A tryptophan on a helix gives this site its character: large, flat and greasy, with a single polar NH on its ring. It belongs to a DUF6794 domain-containing protein from Bacteroidota, the target here. Around it lie more greasy side chains, along with several that carry positive charge. The binder is a nanobody, a small single-domain antibody fragment that reaches its target mainly through three loops, CDR1, CDR2 and CDR3.

Target sequence: MKIILILSAFFIVGQCFAQDPVSDEQSFEERYARNIKKSRINGVYIPKNLDEAMMEVEALSTEEALAKFKSGEEEIVAKRLHFGLGRWIIYNWNLYEGSRFSHYLKELGINHPDDQAKFVIVSLHRKLNNLPLEIDQQISEFQKAREKERLDKIKVIKEEKRIRQNEVP

Starting nanobody sequence: QVQLQESGGGLVQAGGSLRLSCAASGTISDFLTMGWYRQAPGKERELVAGIDDDGYTNYADSVKSRFTISRDNAKNTVYLQMNSLKPEDTAVYYCAALSPRYPFALYWGQGTQVTVSS

In silico complex, binder last:
Amino acid sequence: MKIILILSAFFIVGQCFAQDPVSDEQSFEERYARNIKKSRINGVYIPKNLDEAMMEVEALSTEEALAKFKSGEEEIVAKRLHFGLGRWIIYNWNLYEGSRFSHYLKELGINHPDDQAKFVIVSLHRKLNNLPLEIDQQISEFQKAREKERLDKIKVIKEEKRIRQNEVP
Amino acid sequence: QVQLQESGGGLVQAGGSLRLSCAASGTISDFLTMGWYRQAPGKERELVAGIDDDGYTNYADSVKSRFTISRDNAKNTVYLQMNSLKPEDTAVYYCAALSPRYPFALYWGQGTQVTVSS
Repeated sequence: MKIILILSAFFIVGQCFAQDPVSDEQSFEERYARNIKKSRINGVYIPKNLDEAMMEVEALSTEEALAKFKSGEEEIVAKRLHFGLGRWIIYNWNLYEGSRFSHYLKELGINHPDDQAKFVIVSLHRKLNNLPLEIDQQISEFQKAREKERLDKIKVIKEEKRIRQNEVP
Repeated sequence: QVQLQESGGGLVQAGGSLRLSCAASGTISDFLTMGWYRQAPGKERELVAGIDDDGYTNYADSVKSRFTISRDNAKNTVYLQMNSLKPEDTAVYYCAALSPRYPFALYWGQGTQVTVSS
């Protein structure tokens, strides 16, 4: 009679290892690799590029909604819709977990899901207003803003460390 | 149909606090995001704070560290704790909820007035 001896754990290691941090990261990479090949995720069509993304938003929207969107100032609309259209884009096109659209955007150099959503919003707004998309400039602005954010975080950490060193005898 | 019922607005002195609540009712209960917008006289409506169904938050720069958004998914209710209020925070505050169904499917409350006296 086997009494809970860990010899069955050898099989458990092969089958029950899903909670290991390495196993979780490997599982994410496997899901990502599958997701970027799919044209649909959870029944939702996933655009393959920016043009398709803009067409999909237009096709799914009423003329009234598009007219209101078009008529606003770009910066105001982008900020206003961050927690509206922006979240819709992230959710429906699986930008956190990965999709062929998030992969396309990462290849352009847009890595943060919030920037990926803003890229679609700003590009669609420019398209509807017959303005140039200026894709390279948009990408450069996203990258600069993320680098500035990174550098600002480093300054805060260094200042907190400096203050802490000065407080203690 | 969806109805958003705001409460908690009013008049408060600068430096004071208010807590806004918004309960969603109706046939839709799977909102992706809920949040608060505000509109001061002569200004465009702007996002104040938003929260998605798994707790991810975003705040306008002007309210960071002073305002806290929270959400009770079981009650479909969103809250805005507003501390250190300034006269510049005077506005009509609108609850908003986003359905995942369509790109612009935002539902709006009727608004609640917040007035901060100096």

Residues are counted sequentially along each chain, not by an antibody numbering scheme. Structures and effects alike are computed: each effect comes from how a structure prediction model rates the interface, and none has been measured.

The tryptophan is target Trp88. In the starting design, binder Leu32 (CDR1) rests against it and against target Arg87 and Tyr91. In CDR3, binder Leu98 and Pro103 also touch Trp88, while Phe104 sits among target Ser61, Ala65, Phe69 and Leu85. Binder Asp52 (CDR2) forms a salt bridge with target Arg87. This design is the first current lead.

What happens with p.Asp52Tyr + p.Pro103Arg, one substitution in CDR2 and one in CDR3?

Prediction: a large loss in affinity, so the current lead stays. Asp52 had paired its negative charge with target Arg87, and Pro103 had nestled against target Val57, Leu60 and Trp88. The variant has no reliable modelled pose, so its new contacts can't be read. Tyrosine can't replace the salt bridge and arginine brings charge to a greasy patch; either could be to blame, by inference.

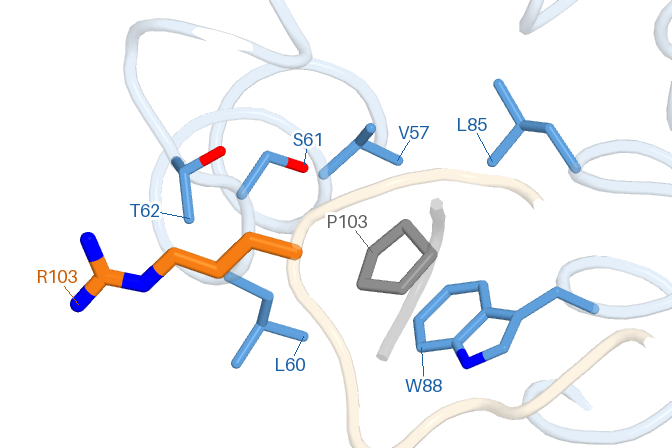
In this close-up of p.Pro103Arg, laid onto the earlier design's pose, the old side chain is gray, the new one orange and the target's residues blue, among them Val57, Leu60 and Trp88. In every panel, a dashed line is a polar contact in that particular model; the text goes by what most predictions agree on, which may be fewer bonds.

Does p.Thr33Tyr + p.Tyr102Val, in CDR1 and CDR3, suit the site?

Prediction: the variant binds far more weakly, and neither substitution is kept. Thr33's side chain had hydrogen-bonded to the backbone of target Phe83, and Tyr102 had used its own backbone to bond with target Trp88. With no dependable pose for the variant, the contacts can't show which change matters more. One inference is that the bulkier tyrosine crowds the spot where the small threonine fitted.

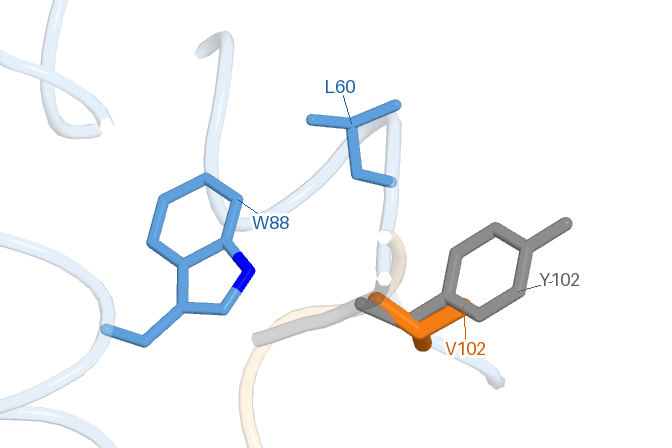
Close-up of p.Tyr102Val near target Leu60 and Trp88.

Can CDR2 do without an aromatic ring, as in p.Tyr56Val?

Prediction: affinity is essentially unchanged, and the lead stands as it was. Tyr56 had lain against target Phe83, whereas the smaller Val56 makes no lasting contact with the target. The likely inference is that this tyrosine's contact adds little to predicted binding.

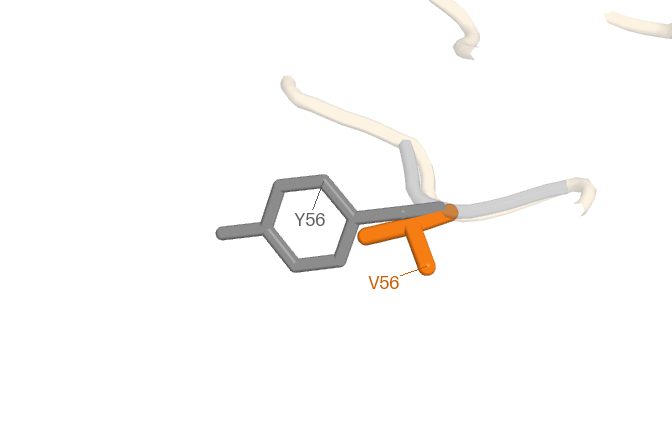
Close-up of p.Tyr56Val, with the old binder laid onto the new pose and no target residue near enough to be drawn.

How does p.Tyr56Leu + p.Pro103Asn, pairing a CDR2 change with a CDR3 change, fare?

Prediction: affinity falls steeply, and the current lead is retained. Before the change, Tyr56 touched target Phe83 and Pro103 sat against target Val57, Leu60 and Trp88. The variant's pose is too uncertain to reveal what replaced those contacts. Polar asparagine is a poor match for the greasy patch facing position 103, which may explain the loss, though the pair can't be separated here.

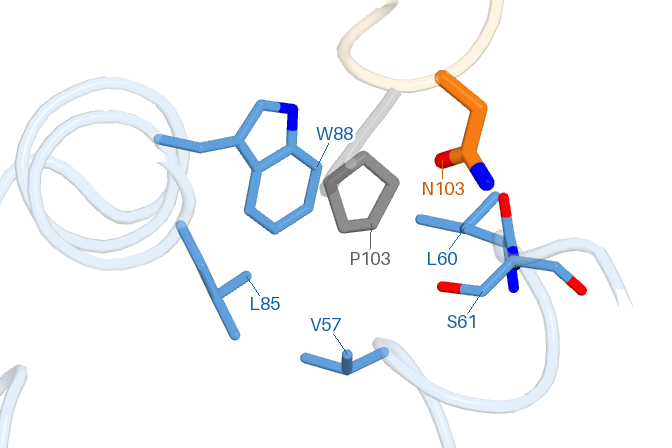
Close-up of p.Pro103Asn, laid onto the earlier design's pose, with target Val57, Leu60, Leu85 and Trp88.

What does p.Pro103Arg do on its own?

Prediction: a large loss, with the lead unchanged. This variant isolates one half of the earlier pair with p.Asp52Tyr, and shows that the arginine is enough by itself to bring a severe predicted penalty. Pro103 had been in contact with target Val57, Leu60 and Trp88; no trustworthy pose shows where Arg103 goes. The plain inference is that a long, charged side chain is ill suited to greasy surroundings.

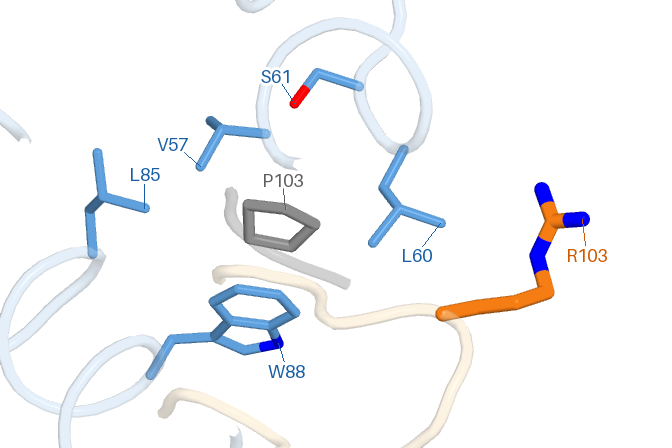
Close-up of p.Pro103Arg alone, laid onto the earlier design's pose, with target Val57, Leu60 and Trp88.

Would two neighbouring polar residues work in CDR3, as in p.Tyr102Gln + p.Pro103Ser?

Prediction: the variant binds much more weakly, and the lead is not replaced. Tyr102 had offered a backbone hydrogen bond to target Trp88, next to Pro103's greasy contacts with Val57, Leu60 and Trp88. Where the new side chains settle is unclear from the model. Serine is small and polar, so lost greasy contact at position 103 is a reasonable inference, but the glutamine may contribute too.

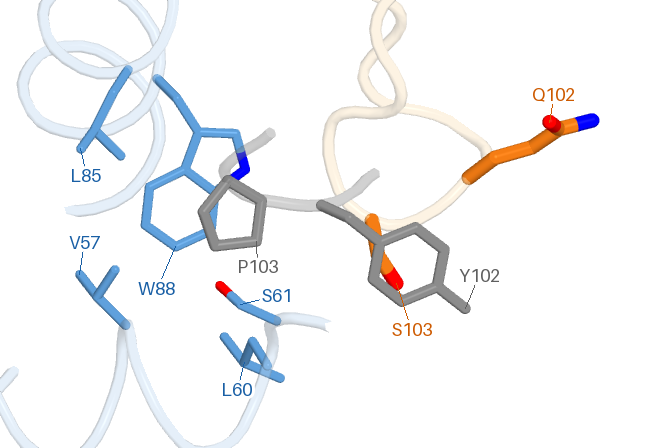
Close-up of p.Tyr102Gln + p.Pro103Ser, laid onto the earlier design's pose, with target Val57, Leu60 and Trp88.

And p.Tyr102Asn, with Pro103 left in place?

Prediction: a clear loss, so Tyr102 remains in the lead. Its hydrogen bond to target Trp88 came from the backbone, which asparagine also has, so the side-chain swap does not obviously remove it. Without a confident pose, the contacts leave this loss unexplained.

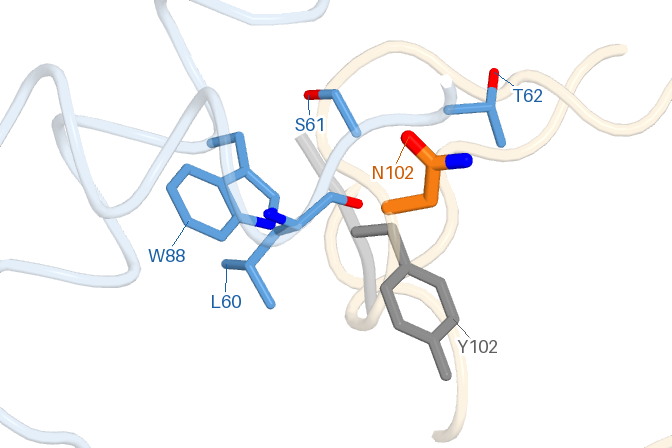
Close-up of p.Tyr102Asn with target Leu60, Ser61, Thr62 and Trp88.

What does p.Thr57Val + p.Leu98Phe bring, with a greasier residue in CDR2 and an aromatic one in CDR3?

Prediction: affinity rises, and both substitutions carry forward into a new current lead. Position 57 grazes target Phe83 before and after. Position 98 keeps its contacts with target Gly84 and Trp88, now through a larger aromatic ring. That ring may match the tryptophan better, by inference, but the two changes arrive together and the gain can't be assigned to either.

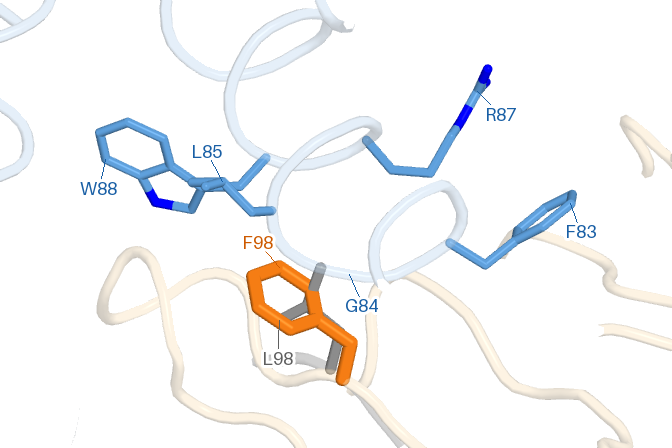
Close-up of p.Leu98Phe with target Phe83, Gly84, Leu85 and Trp88.

Is a smaller greasy side chain acceptable in CDR3, as in p.Phe104Leu?

Prediction: the variant binds more tightly, and Leu104 joins the lead. Phe104 had touched target Ser61, Ala65, Phe69 and Leu85; Leu104 keeps all four and adds Leu66. Elsewhere, binder Leu32 gains contact with Trp88 and the backbone of binder Arg101 bonds to it, while Phe98 shifts from Trp88 towards Phe83. Leucine's smaller, still greasy shape probably fits this pocket better, an inference supported by a substitution made alone.

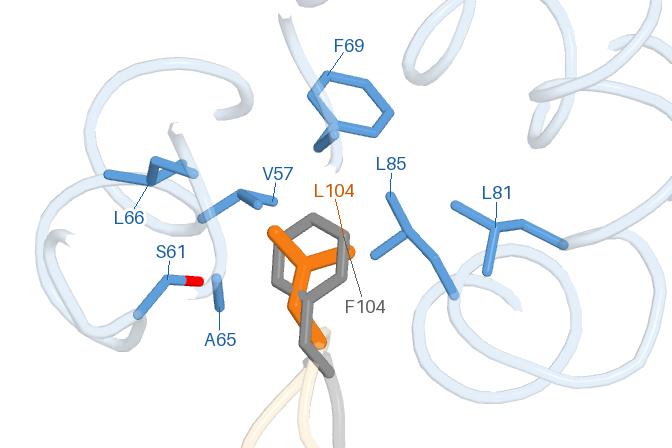
Close-up of p.Phe104Leu with target Ser61, Ala65, Leu66, Phe69 and Leu85.

What if CDR2 takes on p.Asp54Trp + p.Tyr56Leu?

Prediction: a plain loss, and neither substitution enters the lead. Asp54 had hydrogen-bonded to target Tyr91; Trp54 finds no lasting partner. Position 56 changes little, from a light touch on target Arg87 to light touches on Phe83 and Arg87. Losing the polar link to Tyr91 is a plausible reason, though the paired design leaves it unproven.

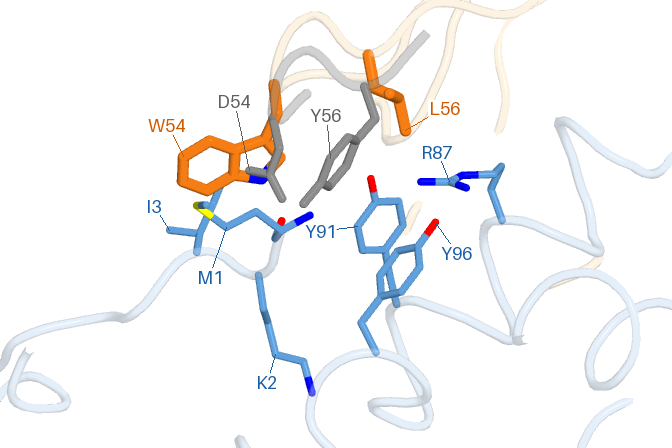
Close-up of p.Asp54Trp + p.Tyr56Leu with target Met1, Lys2, Arg87 and Tyr91.

How much depends on the CDR2 salt bridge, if p.Asp52Ser removes it?

Prediction: affinity barely moves, and Asp52 stays in the lead. The aspartate had formed a salt bridge with target Arg87, as well as a hydrogen bond and close contact with Tyr91. Uncharged Ser52 only grazes Phe83 and Arg87. The inference is that this charge pair, however sensible it looks, contributes little to the predicted affinity.

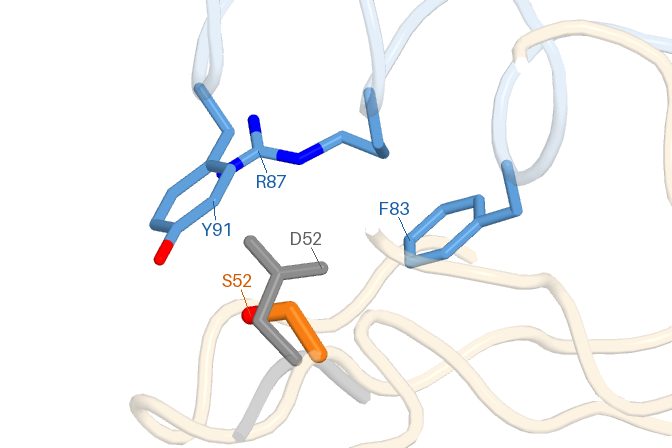
Close-up of p.Asp52Ser with target Phe83, Arg87 and Tyr91.

What about p.Leu32Phe + p.Tyr102Glu, an aromatic residue in CDR1 and an acidic one in CDR3?

Prediction: a large gain, and both substitutions move into the new lead. Phe32 keeps Leu32's contacts with target Arg87, Trp88 and Tyr91. Tyr102 had only brushed Leu60 and Trp88, while Glu102 hydrogen-bonds to target Thr62. Phe98 also regains Trp88 and reaches Leu85. There are costs: Asp52 loses its bond to Tyr91, Asn58 loses its bond to target His82, and binder Arg45 comes near the like-charged target Arg80. An aromatic ring beside Trp88 and a polar partner for Thr62 both make chemical sense, but their shares of the gain are unknown.

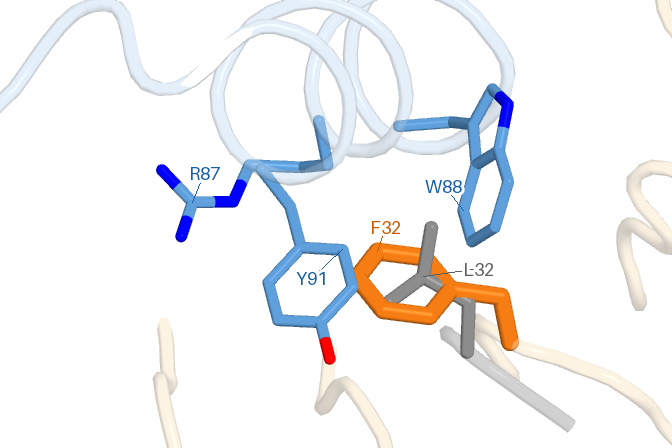
Close-up of p.Leu32Phe with target Arg87, Trp88 and Tyr91.

Can p.Glu102Asn + p.Pro103Leu adjust the same stretch of CDR3?

Prediction: no real change in affinity, so Glu102 and Pro103 remain. Asn102 still hydrogen-bonds to target Thr62, now reaching its backbone as well. Leu103 keeps Val57 and Leu60, adds Leu85 and Trp88, and forms a backbone bond with Leu60. The extra contacts bring no predicted benefit, and nothing in the model says why.

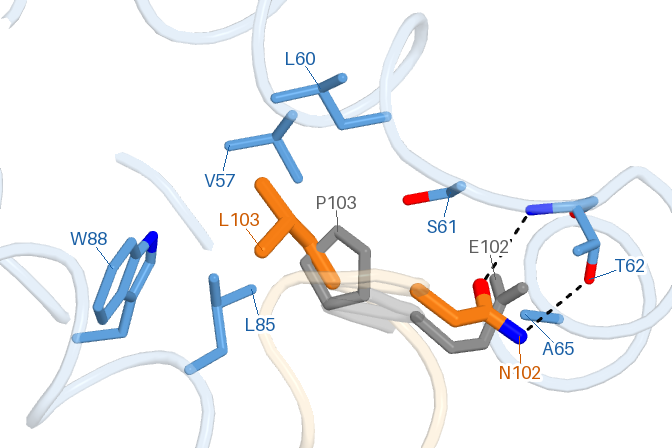
Close-up of p.Glu102Asn + p.Pro103Leu with target Val57, Leu60, Thr62, Leu85 and Trp88.

Does position 103 welcome an aromatic ring, p.Pro103Phe?

Prediction: affinity drops sharply, and the proline is kept. Pro103 touches target Val57 and Leu60; Phe103 touches both and also Leu85 and Trp88. On contacts alone, this should look like an improvement, so they don't explain the result. Phenylalanine's bulk may strain the loop, but that is only a tentative inference.

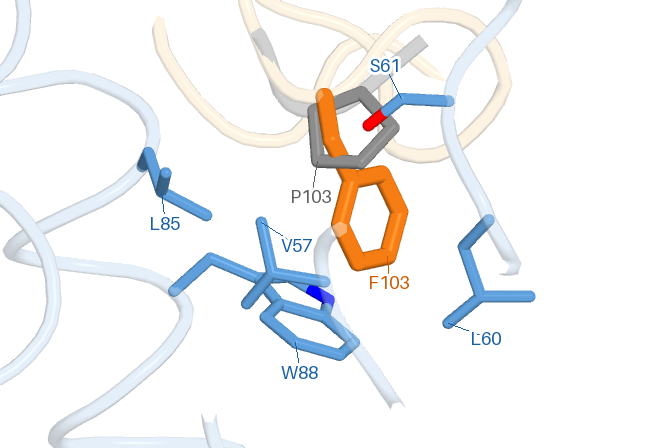
Close-up of p.Pro103Phe with target Val57, Leu60, Leu85 and Trp88.

What follows from p.Pro100Tyr, earlier in CDR3?

Prediction: much weaker binding, leaving the lead as it is. Pro100 had sat firmly against target Trp88, which Tyr100 merely grazes. Binder Phe98 also loses Leu85 and Trp88, although Pro103 gains both. A likely inference is that the larger tyrosine pushes its neighbours out of a good arrangement around the tryptophan.

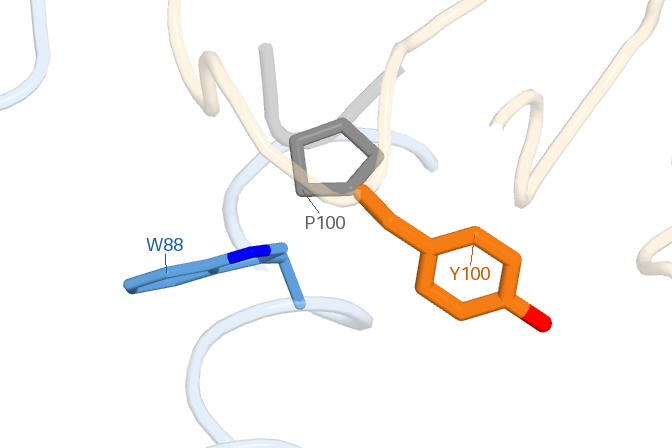
Close-up of p.Pro100Tyr with target Trp88.

Would p.Phe98Leu + p.Glu102Gln, two modest-looking changes in CDR3, be tolerated?

Prediction: a severe loss, and neither is adopted. Phe98 had touched target Gly84, Leu85 and Trp88; Leu98 keeps only Gly84. Gln102 scarcely meets Thr62, where Glu102 had hydrogen-bonded. Thr33's bond to the Phe83 backbone disappears as well. Losing the aromatic ring next to Trp88 may matter, but the two changes can't be told apart.

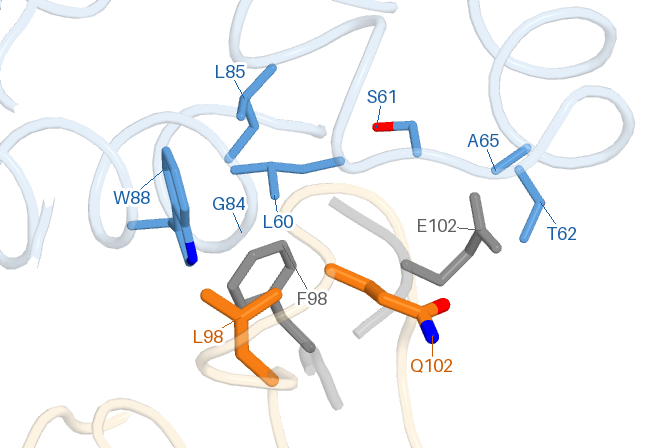
Close-up of p.Phe98Leu + p.Glu102Gln with target Thr62, Gly84, Leu85 and Trp88.

The overall best is therefore the lead carrying p.Leu32Phe + p.Thr57Val + p.Leu98Phe + p.Tyr102Glu + p.Phe104Leu. It is predicted to bind far more tightly than the starting design, with a confidently modelled interface.

Best design sequence: QVQLQESGGGLVQAGGSLRLSCAASGTISDFFTMGWYRQAPGKERELVAGIDDDGYVNYADSVKSRFTISRDNAKNTVYLQMNSLKPEDTAVYYCAAFSPREPLALYWGQGTQVTVSS

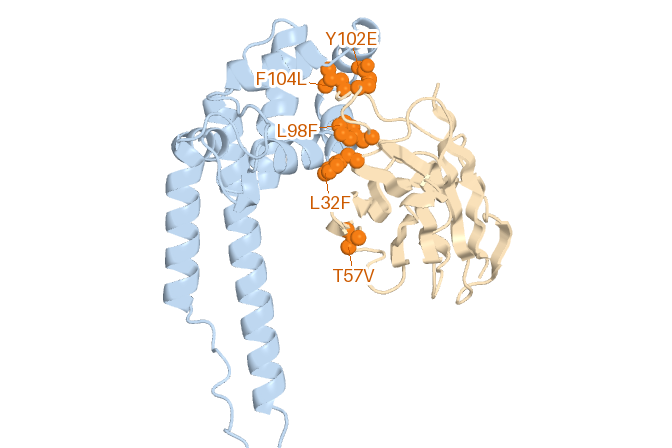
The whole complex, with the target pale blue, the binder pale orange and the side chains that differ from the start shown as orange spheres.

What does this target want from a binder? The predictions favor a greasy, partly aromatic surface around target Trp88. Phenylalanine suits binder positions 32 and 98, though each was only tested alongside another change. Position 104 gives the cleanest lesson: leucine is favored over phenylalanine in the pocket that includes target Ala65, Leu66 and Phe69.

Proline is the safest choice at 100 and 103. Tyrosine at 100 is strongly disfavored. At 103, so are arginine and phenylalanine, each tested alone; asparagine and serine appeared only in losing pairs, and leucine in a neutral one. More contact is therefore no guarantee of a better prediction.

At 102, glutamate offers a polar partner for target Thr62 and belongs to the best design, but its own share of the gain is unsettled. Threonine at 33 is worth keeping for its bond to the Phe83 backbone, although its replacement was only tried in a pair. In CDR2, Asp52 suits the positive charge of target Arg87, yet serine does about as well in the predictions; Tyr56 also tolerates valine. Keeping Asp54 is the cautious choice, since its only replacement, tryptophan, came in a losing pair. Above all, avoid putting charge against the greasy patch at 103, or bulk where the CDR3 prolines sit.